# Shaping a nanobody against a Microbacteriaceae nucleotidyltransferase

The target is a nucleotidyltransferase from Microbacteriaceae, or possibly one domain of it. The site lies mostly on beta strands, where A11, W13, V20 and V23 offer nonpolar surface beside the positively charged R21, R28 and R30.

Target sequence: MTTLIEPDIVALWLVDEVPVRLVWRGERWRASDVPTRIGSRPEDLWHPALTHPVEPWTGWRLQATSARGETLMFEVRQAGDGAWHLLRAFD

The binder is a 119-residue nanobody, numbered sequentially rather than by an antibody scheme.

Starting sequence: EVQLLESGGGLVQPGGSLRLSCAASGRISNLFAVAWFRQAPGKERELVSEIILGTGTNYADSVKGRFTISRDNSKNTLYLQMNSLKPEDTAVYYCNADTGRYNRGADYWGQGTLVTVSS

Predicted starting complex, target first:
């Protein structure tokens, strides 16, 4: 039996470029803290030892609570196709 | 300001059916999700069912196969068809509309309608 591992996709709902809701595995989650930007910093793109282009990435870390009452921390990254991928979800 | 009003609650025998309605007093812009919650005496409010617009529907495990959520956009109305009712379904049922905003004005809640399932 072969098991394929697919990236978890999340949908973000942004207001003024800040995520306020997300949908993950078909369930809605509400941001319950102030989300924090994560991702490439300008200095990470300009390292003198680089021999090929570094693709910038952007993402978010946020605490969110589901409609069922479960609360998790989410770290998400926007992929090259514009979709949001889950990096990790934890307590 | 939008107000939600539930109706259709009442007393019913086990095995019976009820249909709850939730009417909105005006148009809700940027609607993210609509839902039914319930709260039994001495218990915390729990999700019964939801429609996440653009995604799909969810049901609590305890009601799957018995309850059906539906929505009529032309009438600004959310429904919950409840079949095969059991005494443990006794609760005040609340309608919820989530506009996906950050502040407290993102959610609209009704005042609730009581459903009692008893012999």
């Amino acid at each position: 039996m072969t098991t394929l591992i697919e990236p978890d996709i999340v949908a973000l709902w942004l207001v003024d470029e800040v995520p306020v809701r997300l949908v993950w595995r078909g369930e809605r989650w509400r941001a319950s803290d102030v989300p924090t930007r994560i991702g490439s910093r300008p200095e990470d793109l300009w390292h003198p030892a680089l021999t090929h282009p570094v693709e910038p990435w952007t993402g978010w870390r946020l605490q969110a609570t589901s409609a069922r009452g479960e609360t998790l921390m989410f770290e998400v990254r926007q992929a090259g196709d514009g979709a949001w991928h889950l990096l990790r979800a934890f307590d | 300001e939008v107000q939600l009003l539930e109706s259709g609650g009442g007393l019913v025998q086990p095995g019976g059916s009820l249909r709850l309605s939730c009417a909105a007093s005006g148009r809700i812009s940027n609607l993210f999700a609509v839902a039914w919650f319930r709260q039994a005496p001495g218990k915390e409010r729990e999700l019964v069912s939801e429609i996440i617009l653009g995604t799909g529907t969810n049901y609590a495990d305890s009601v799957k196969g018995r309850f059906t959520i539906s929505r009529d956009n032309s009438k600004n109305t959310l429904y919950l068809q409840m079949n095969s009712l059991k005494p443990e379904d006794t609760a005040v049922y609340y309608c919820n509309a989530d506009t996906g905003r950050y502040n407290r004005g993102a959610d609209y809640w009704g005042q609730g309608t009581l459903v009692t399932v008893s012999s």

Every structure here is computed, and every change in binding reflects a model's rating of the interface, not a measurement. Each variant is built on, and compared with, the best design so far: the template. Swaps always refer to the nanobody.

## Around the target's R28

The first variant combines E50I in CDR2 with Y102I in CDR3, and it comes out far behind in the prediction. In the template, E50 forms a salt bridge with the target's R28, and Y102 rests on its V20. Isoleucine supplies neither a charge nor a ring, and the model cannot place this variant reliably.

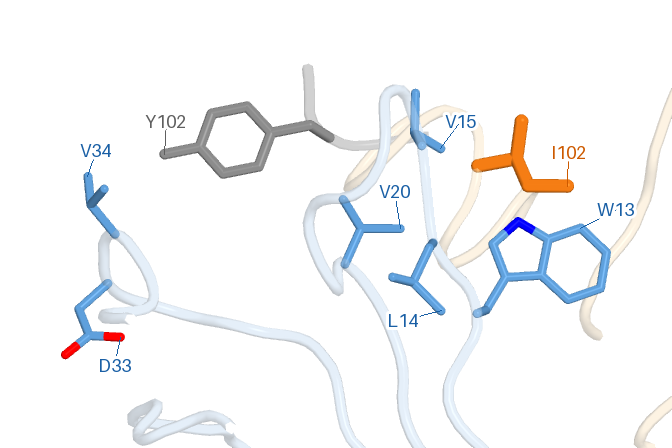
Y102I overlaid on the template's pose near V15 and V20, with the old side chain gray, the new one orange and target residues blue. The close-ups each come from a single predicted structure, whose polar contacts are dashed; the text follows the consensus of the predictions, so the two can differ.

With L53M in CDR2 and T99L in CDR3, predicted binding is stronger. Position 53 has no consistent target contact before or after, and position 99 loses a faint touch on the target's W13, so the contacts don't explain the gain. Both swaps enter the template.

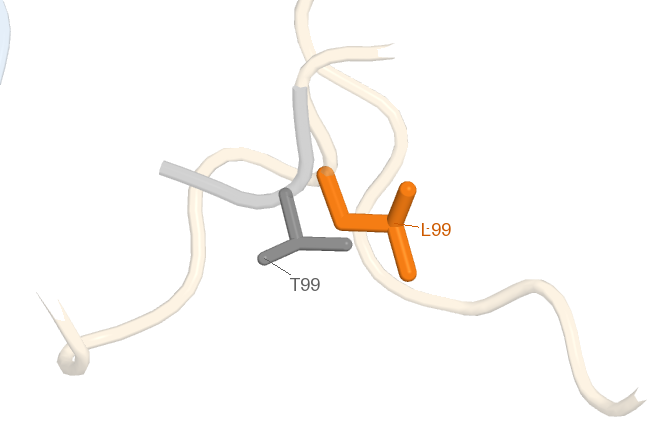
T99L, with no target residue near enough to draw.

Two CDR1 swaps, S29D and A33M, leave predicted binding much weaker. S29 makes no lasting contact, while A33 sits against the target's R28. With no trustworthy pose for the variant, the cause stays open.

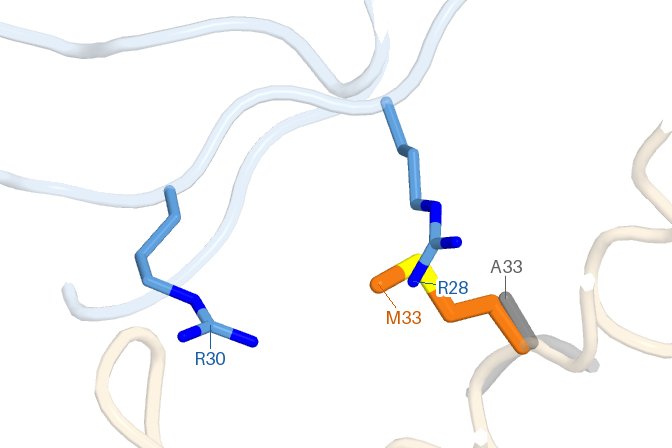
A33M overlaid on the template's pose, beside target R28 and R30.

I52L, Y102K and D107E together fall far behind in the prediction. CDR2's I52 lies against the target's E27 and R28; in CDR3, Y102 here meets its V15 and D107 pairs with its R30. The model finds no convincing arrangement, perhaps because lysine adds positive charge near an arginine-rich site or the conservative swaps upset the fit.

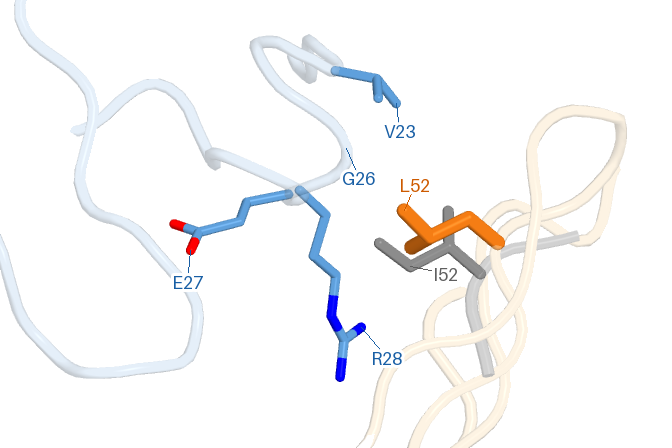
I52L among target V23, G26, E27 and R28.

Predicted binding also drops steeply with E50Y, T55I and R101Y. CDR2's T55 leans on the target's V23 and G26, and CDR3's R101 only grazes its V15 and V20. The new pose is uncertain, but losing the acid that pairs with target R28 is again a plausible cost.

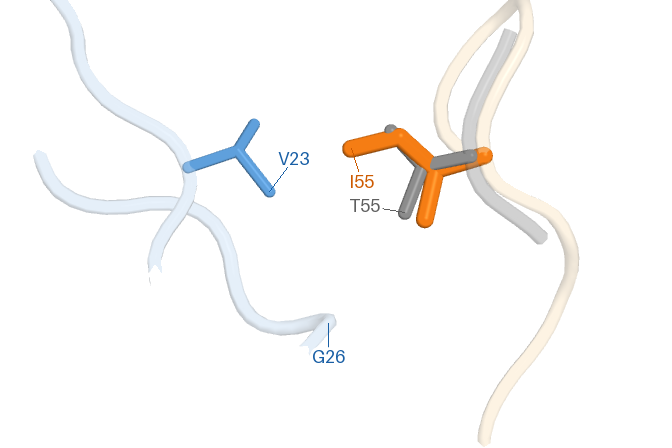
T55I overlaid on the template's pose, next to target V23 and G26.

## The target's V23 and R21

The variant carrying S29D, G56F and N103P comes out far ahead in the prediction. Position 29 still stays clear of the target. In CDR2, where glycine made no regular contact, F56 covers the target's A11 and V23. In CDR3, a glancing contact with target R21 becomes a backbone hydrogen bond from P103.

The neighbors adjust too: M53 reaches the target's A11 and W13, and I52 trades its E27 for V23, while L47 leaves target A67 and T55 leaves target G26. Burying nonpolar surface and stiffening CDR3 could both help, though their shares can't be separated. All three swaps are carried forward.

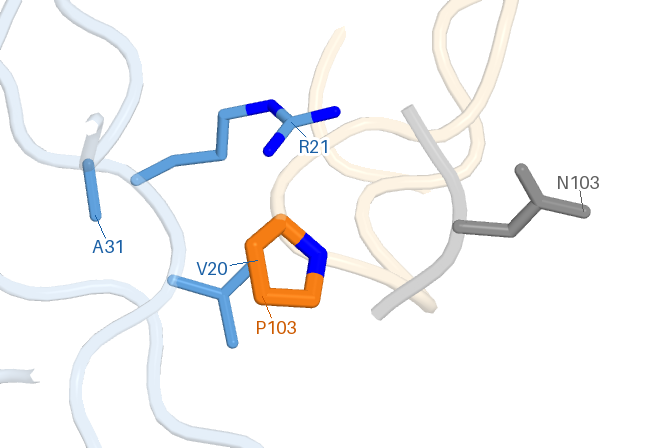
N103P near target V20, R21 and A31, with the old binder overlaid on the new pose.

Next come N30L, F32Y, E50M and P103N, and predicted binding is much weaker. In CDR1, N30 skims the target's W13, while F32 nestles among its W13, R21, V23 and R28. An added hydroxyl may fit poorly there, but this variant also gives up E50's salt bridge and the proline, and its placement is unreliable.

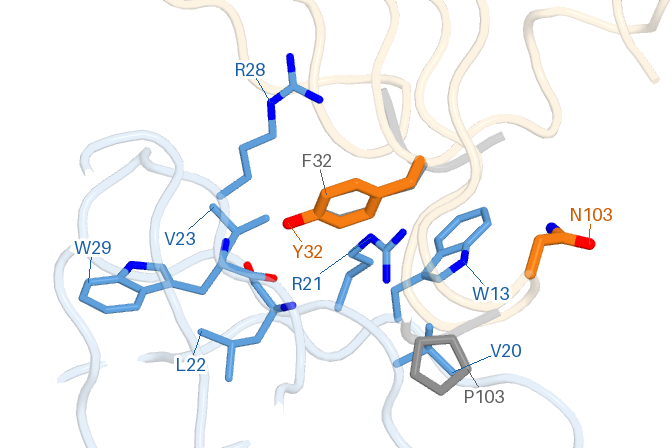
F32Y and P103N overlaid on the template's pose, with target W13, V20, R21, V23 and R28.

A33P, F56H, Y102M and P103R put the design far behind in the prediction, with no dependable pose. The template's A33 touches target R28, F56 covers target A11 and V23, and the backbones of Y102 and P103 bond to target R21. Histidine is more polar than phenylalanine, and a new arginine might be repelled by R21.

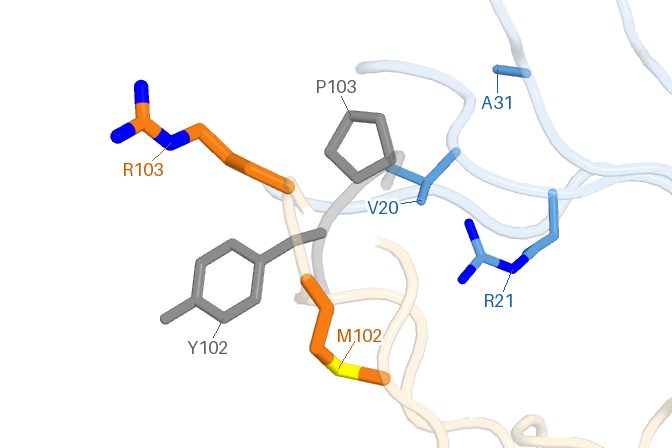
Y102M and P103R overlaid on the template's pose, near target V20, R21 and A31.

F32Q, D98G and L99I weaken predicted binding sharply. L99 only brushes the target's W13, but CDR3's D98 forms salt bridges with its R21 and R30. Removing that acid along with the F32 ring probably strips away important anchors, and the model settles on no clear complex.

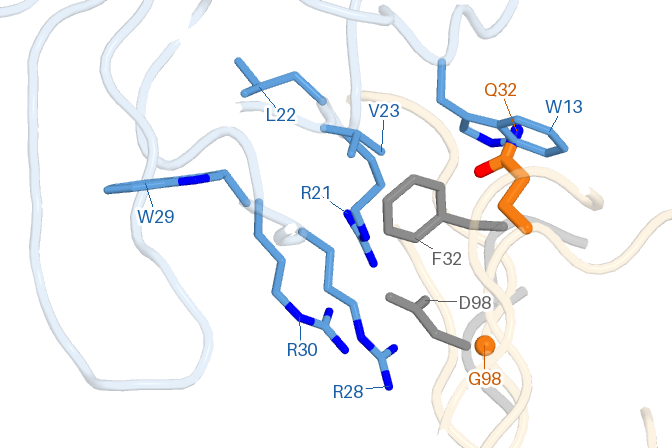
F32Q and D98G overlaid on the template's pose, facing target W13, R21, R28 and R30.

## Beside the target's R28 and R30

Pairing A33M with A106G in CDR3 lands far behind in the prediction. A33 borders the target's R28, and A106 has no stable contact. Glycine could loosen the loop, but the pose is too doubtful to tell.

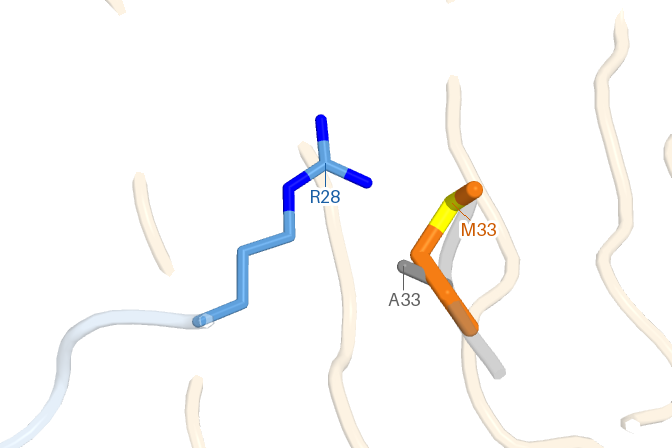
A33M beside target R28.

When A33M comes with V34I, T55V and Y102S, the variant moves ahead in the prediction. M33 lies against the target's R28 as alanine did, and E50 now packs against that arginine too. Positions 34 in CDR1 and 55 in CDR2 have no persistent target contact either way. S102 keeps the hydrogen bond to target R21, which uses the backbone and needs no ring.

Methionine evidently can fit at 33, so its earlier showings may depend on the surrounding residues. All four swaps join the template.

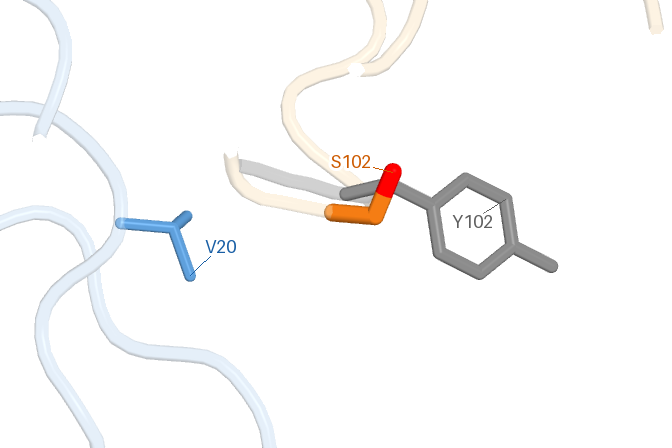
Y102S near target V20.

L31M and D107T make predicted binding much weaker. CDR1's L31 makes only slight contact with the target's W13, whereas D107 forms a salt bridge with its R30. The lost charge is the likelier culprit, although no reliable pose confirms it.

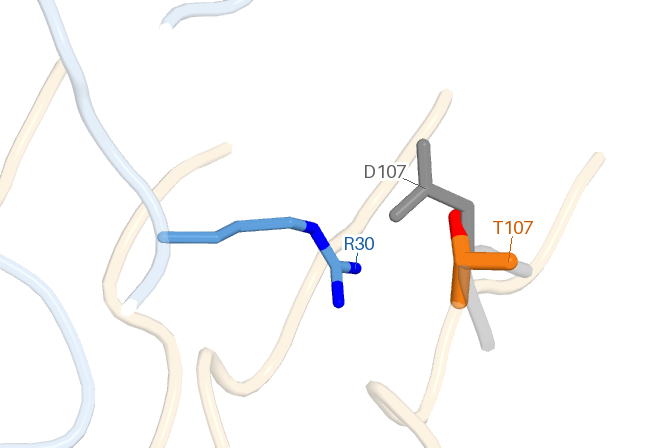
D107T overlaid on the template's pose, opposite target R30.

## Around the target's W13

A variant with F32P, R101Y, S102G and R104G trails far behind in the prediction and cannot be placed with confidence. R101 lightly touches the target's W13 and V15, and R104 its R30. Proline removes the central F32 ring, while the glycines may slacken CDR3 where S102 bonds to target R21.

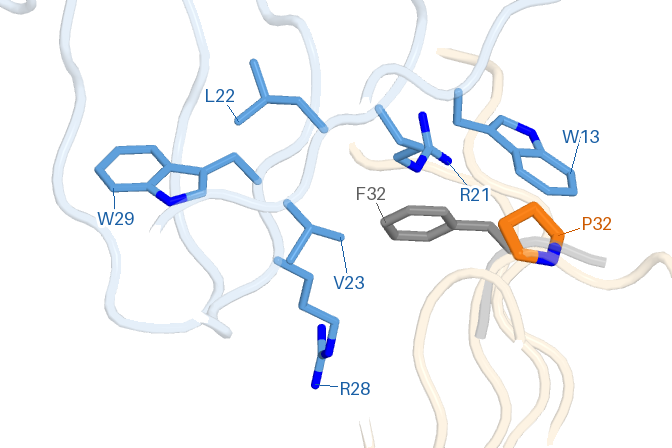
F32P overlaid on the template's pose, among target W13, R21, V23 and R28.

For F56I with G100N, predicted binding is much weaker and the pose unresolved. Isoleucine may cover the target's A11 and V23 less well than a flat ring. CDR3's G100 hydrogen bonds through its backbone to target W13, an approach that may leave little room for a side chain.

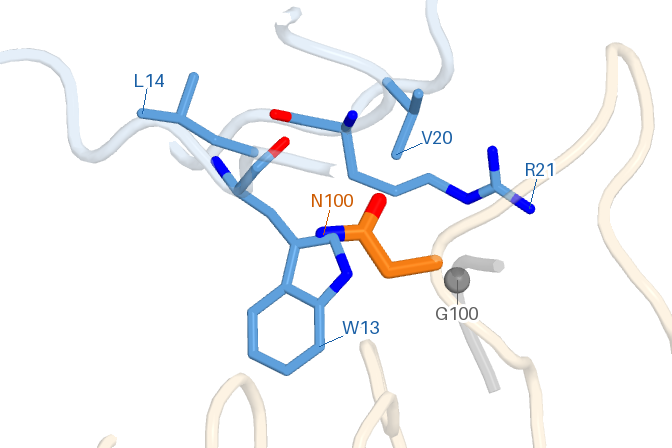
G100N overlaid on the template's pose, near target W13, L14, V20 and R21.

F32E, F56Y, G105Q and A106D come out far behind in the prediction, and the nanobody shifts position. E32 keeps only a light touch on the target's W13, and Y56 moves from its A11 and V23 to G26. In CDR3, Q105 loses glycine's backbone bond to target R30, and D106 just reaches target R21.

The bonds from S102 and P103 to target R21 also vanish. New contacts, including hydrogen bonds from Y59 to target R68 and from N96 to target R28, apparently don't compensate.

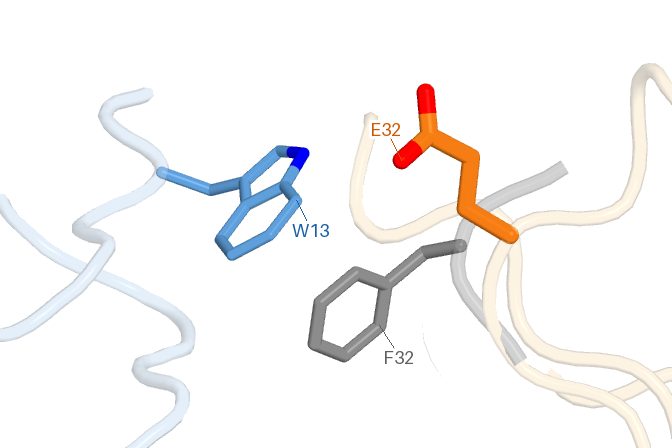
F32E beside target W13, with the old binder overlaid on the new pose.

With L31Y and R101M, predicted binding is essentially unchanged. Position 31 still grazes the target's W13, and position 101 keeps a faint contact with its V15 while losing W13. Both seem peripheral, and the template stays as it is.

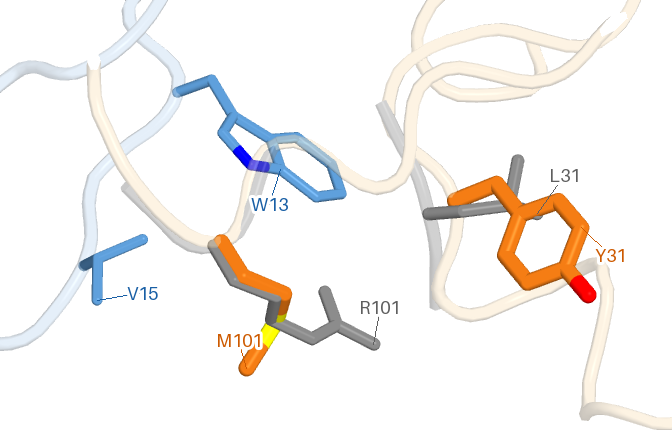
R101M and L31Y near target W13 and V15.

Combining N30D with the reversions M33A, M53L and S102Y weakens predicted binding greatly. D30 still skims the target's W13, A33 still meets its R28, and Y102 keeps the bond to its R21. However, L53 holds target W13 and V23 without reaching A11 as methionine did, I52 slips from target V23 toward E27, and E50 stops packing against target R28. A looser fit may explain the drop, though the new acid could contribute.

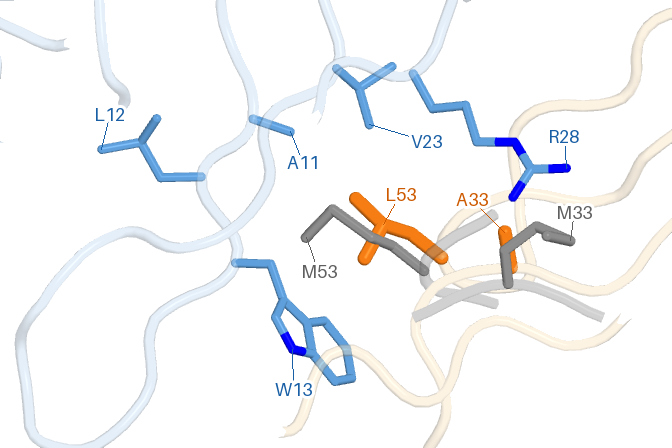
M53L and M33A with target A11, W13, V23 and R28.

F32K, F56L and S102R finish far behind in the prediction, without a credible pose. The rings covering the target's A11, W13 and V23 are gone, and positive charges arrive at positions next to its R21, where repulsion is plausible.

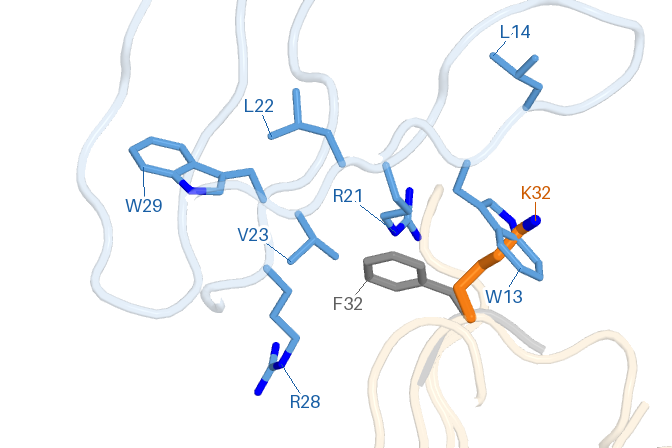
F32K overlaid on the template's pose, among target W13, R21, V23 and R28.

## What this target wants

The best design carries S29D, A33M, V34I, L53M, T55V, G56F, T99L, Y102S and N103P. Its modelled interface is confident, and its predicted binding is much stronger than the starting nanobody's.

Final sequence: EVQLLESGGGLVQPGGSLRLSCAASGRIDNLFMIAWFRQAPGKERELVSEIIMGVFTNYADSVKGRFTISRDNSKNTLYLQMNSLKPEDTAVYYCNADLGRSPRGADYWGQGTLVTVSS

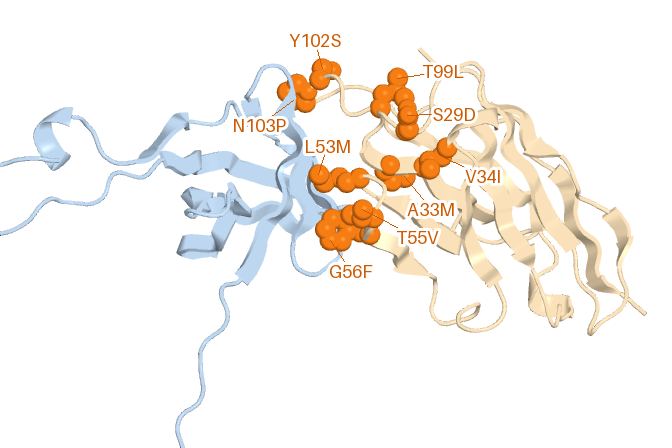
The final complex, with the target pale blue, the nanobody pale orange and side chains that differ from the start as orange spheres.

Because swaps always came in groups, the lessons for single positions are inferences. The predictions favor a nonpolar cover for the target's A11, W13 and V23, built from the nanobody's F32, I52, M53 and F56. Every variant replacing either phenylalanine falls far behind, even with tyrosine.

They also favor acids facing the target's arginines: E50 for R28, despite the nearby target E27, D98 for R21 and R30, and D107 for R30. M33 adds packing against R28.

In CDR3, the favored pattern is small or rigid residues whose backbones bond to the target: G100 to W13, S102 to R21, P103 to R21 and R30, and G105 to R30. Positions 31 and 101 look more forgiving. The predictions argue against removing the acids, enlarging those glycines, or putting positive charge at 32, 102 or 103.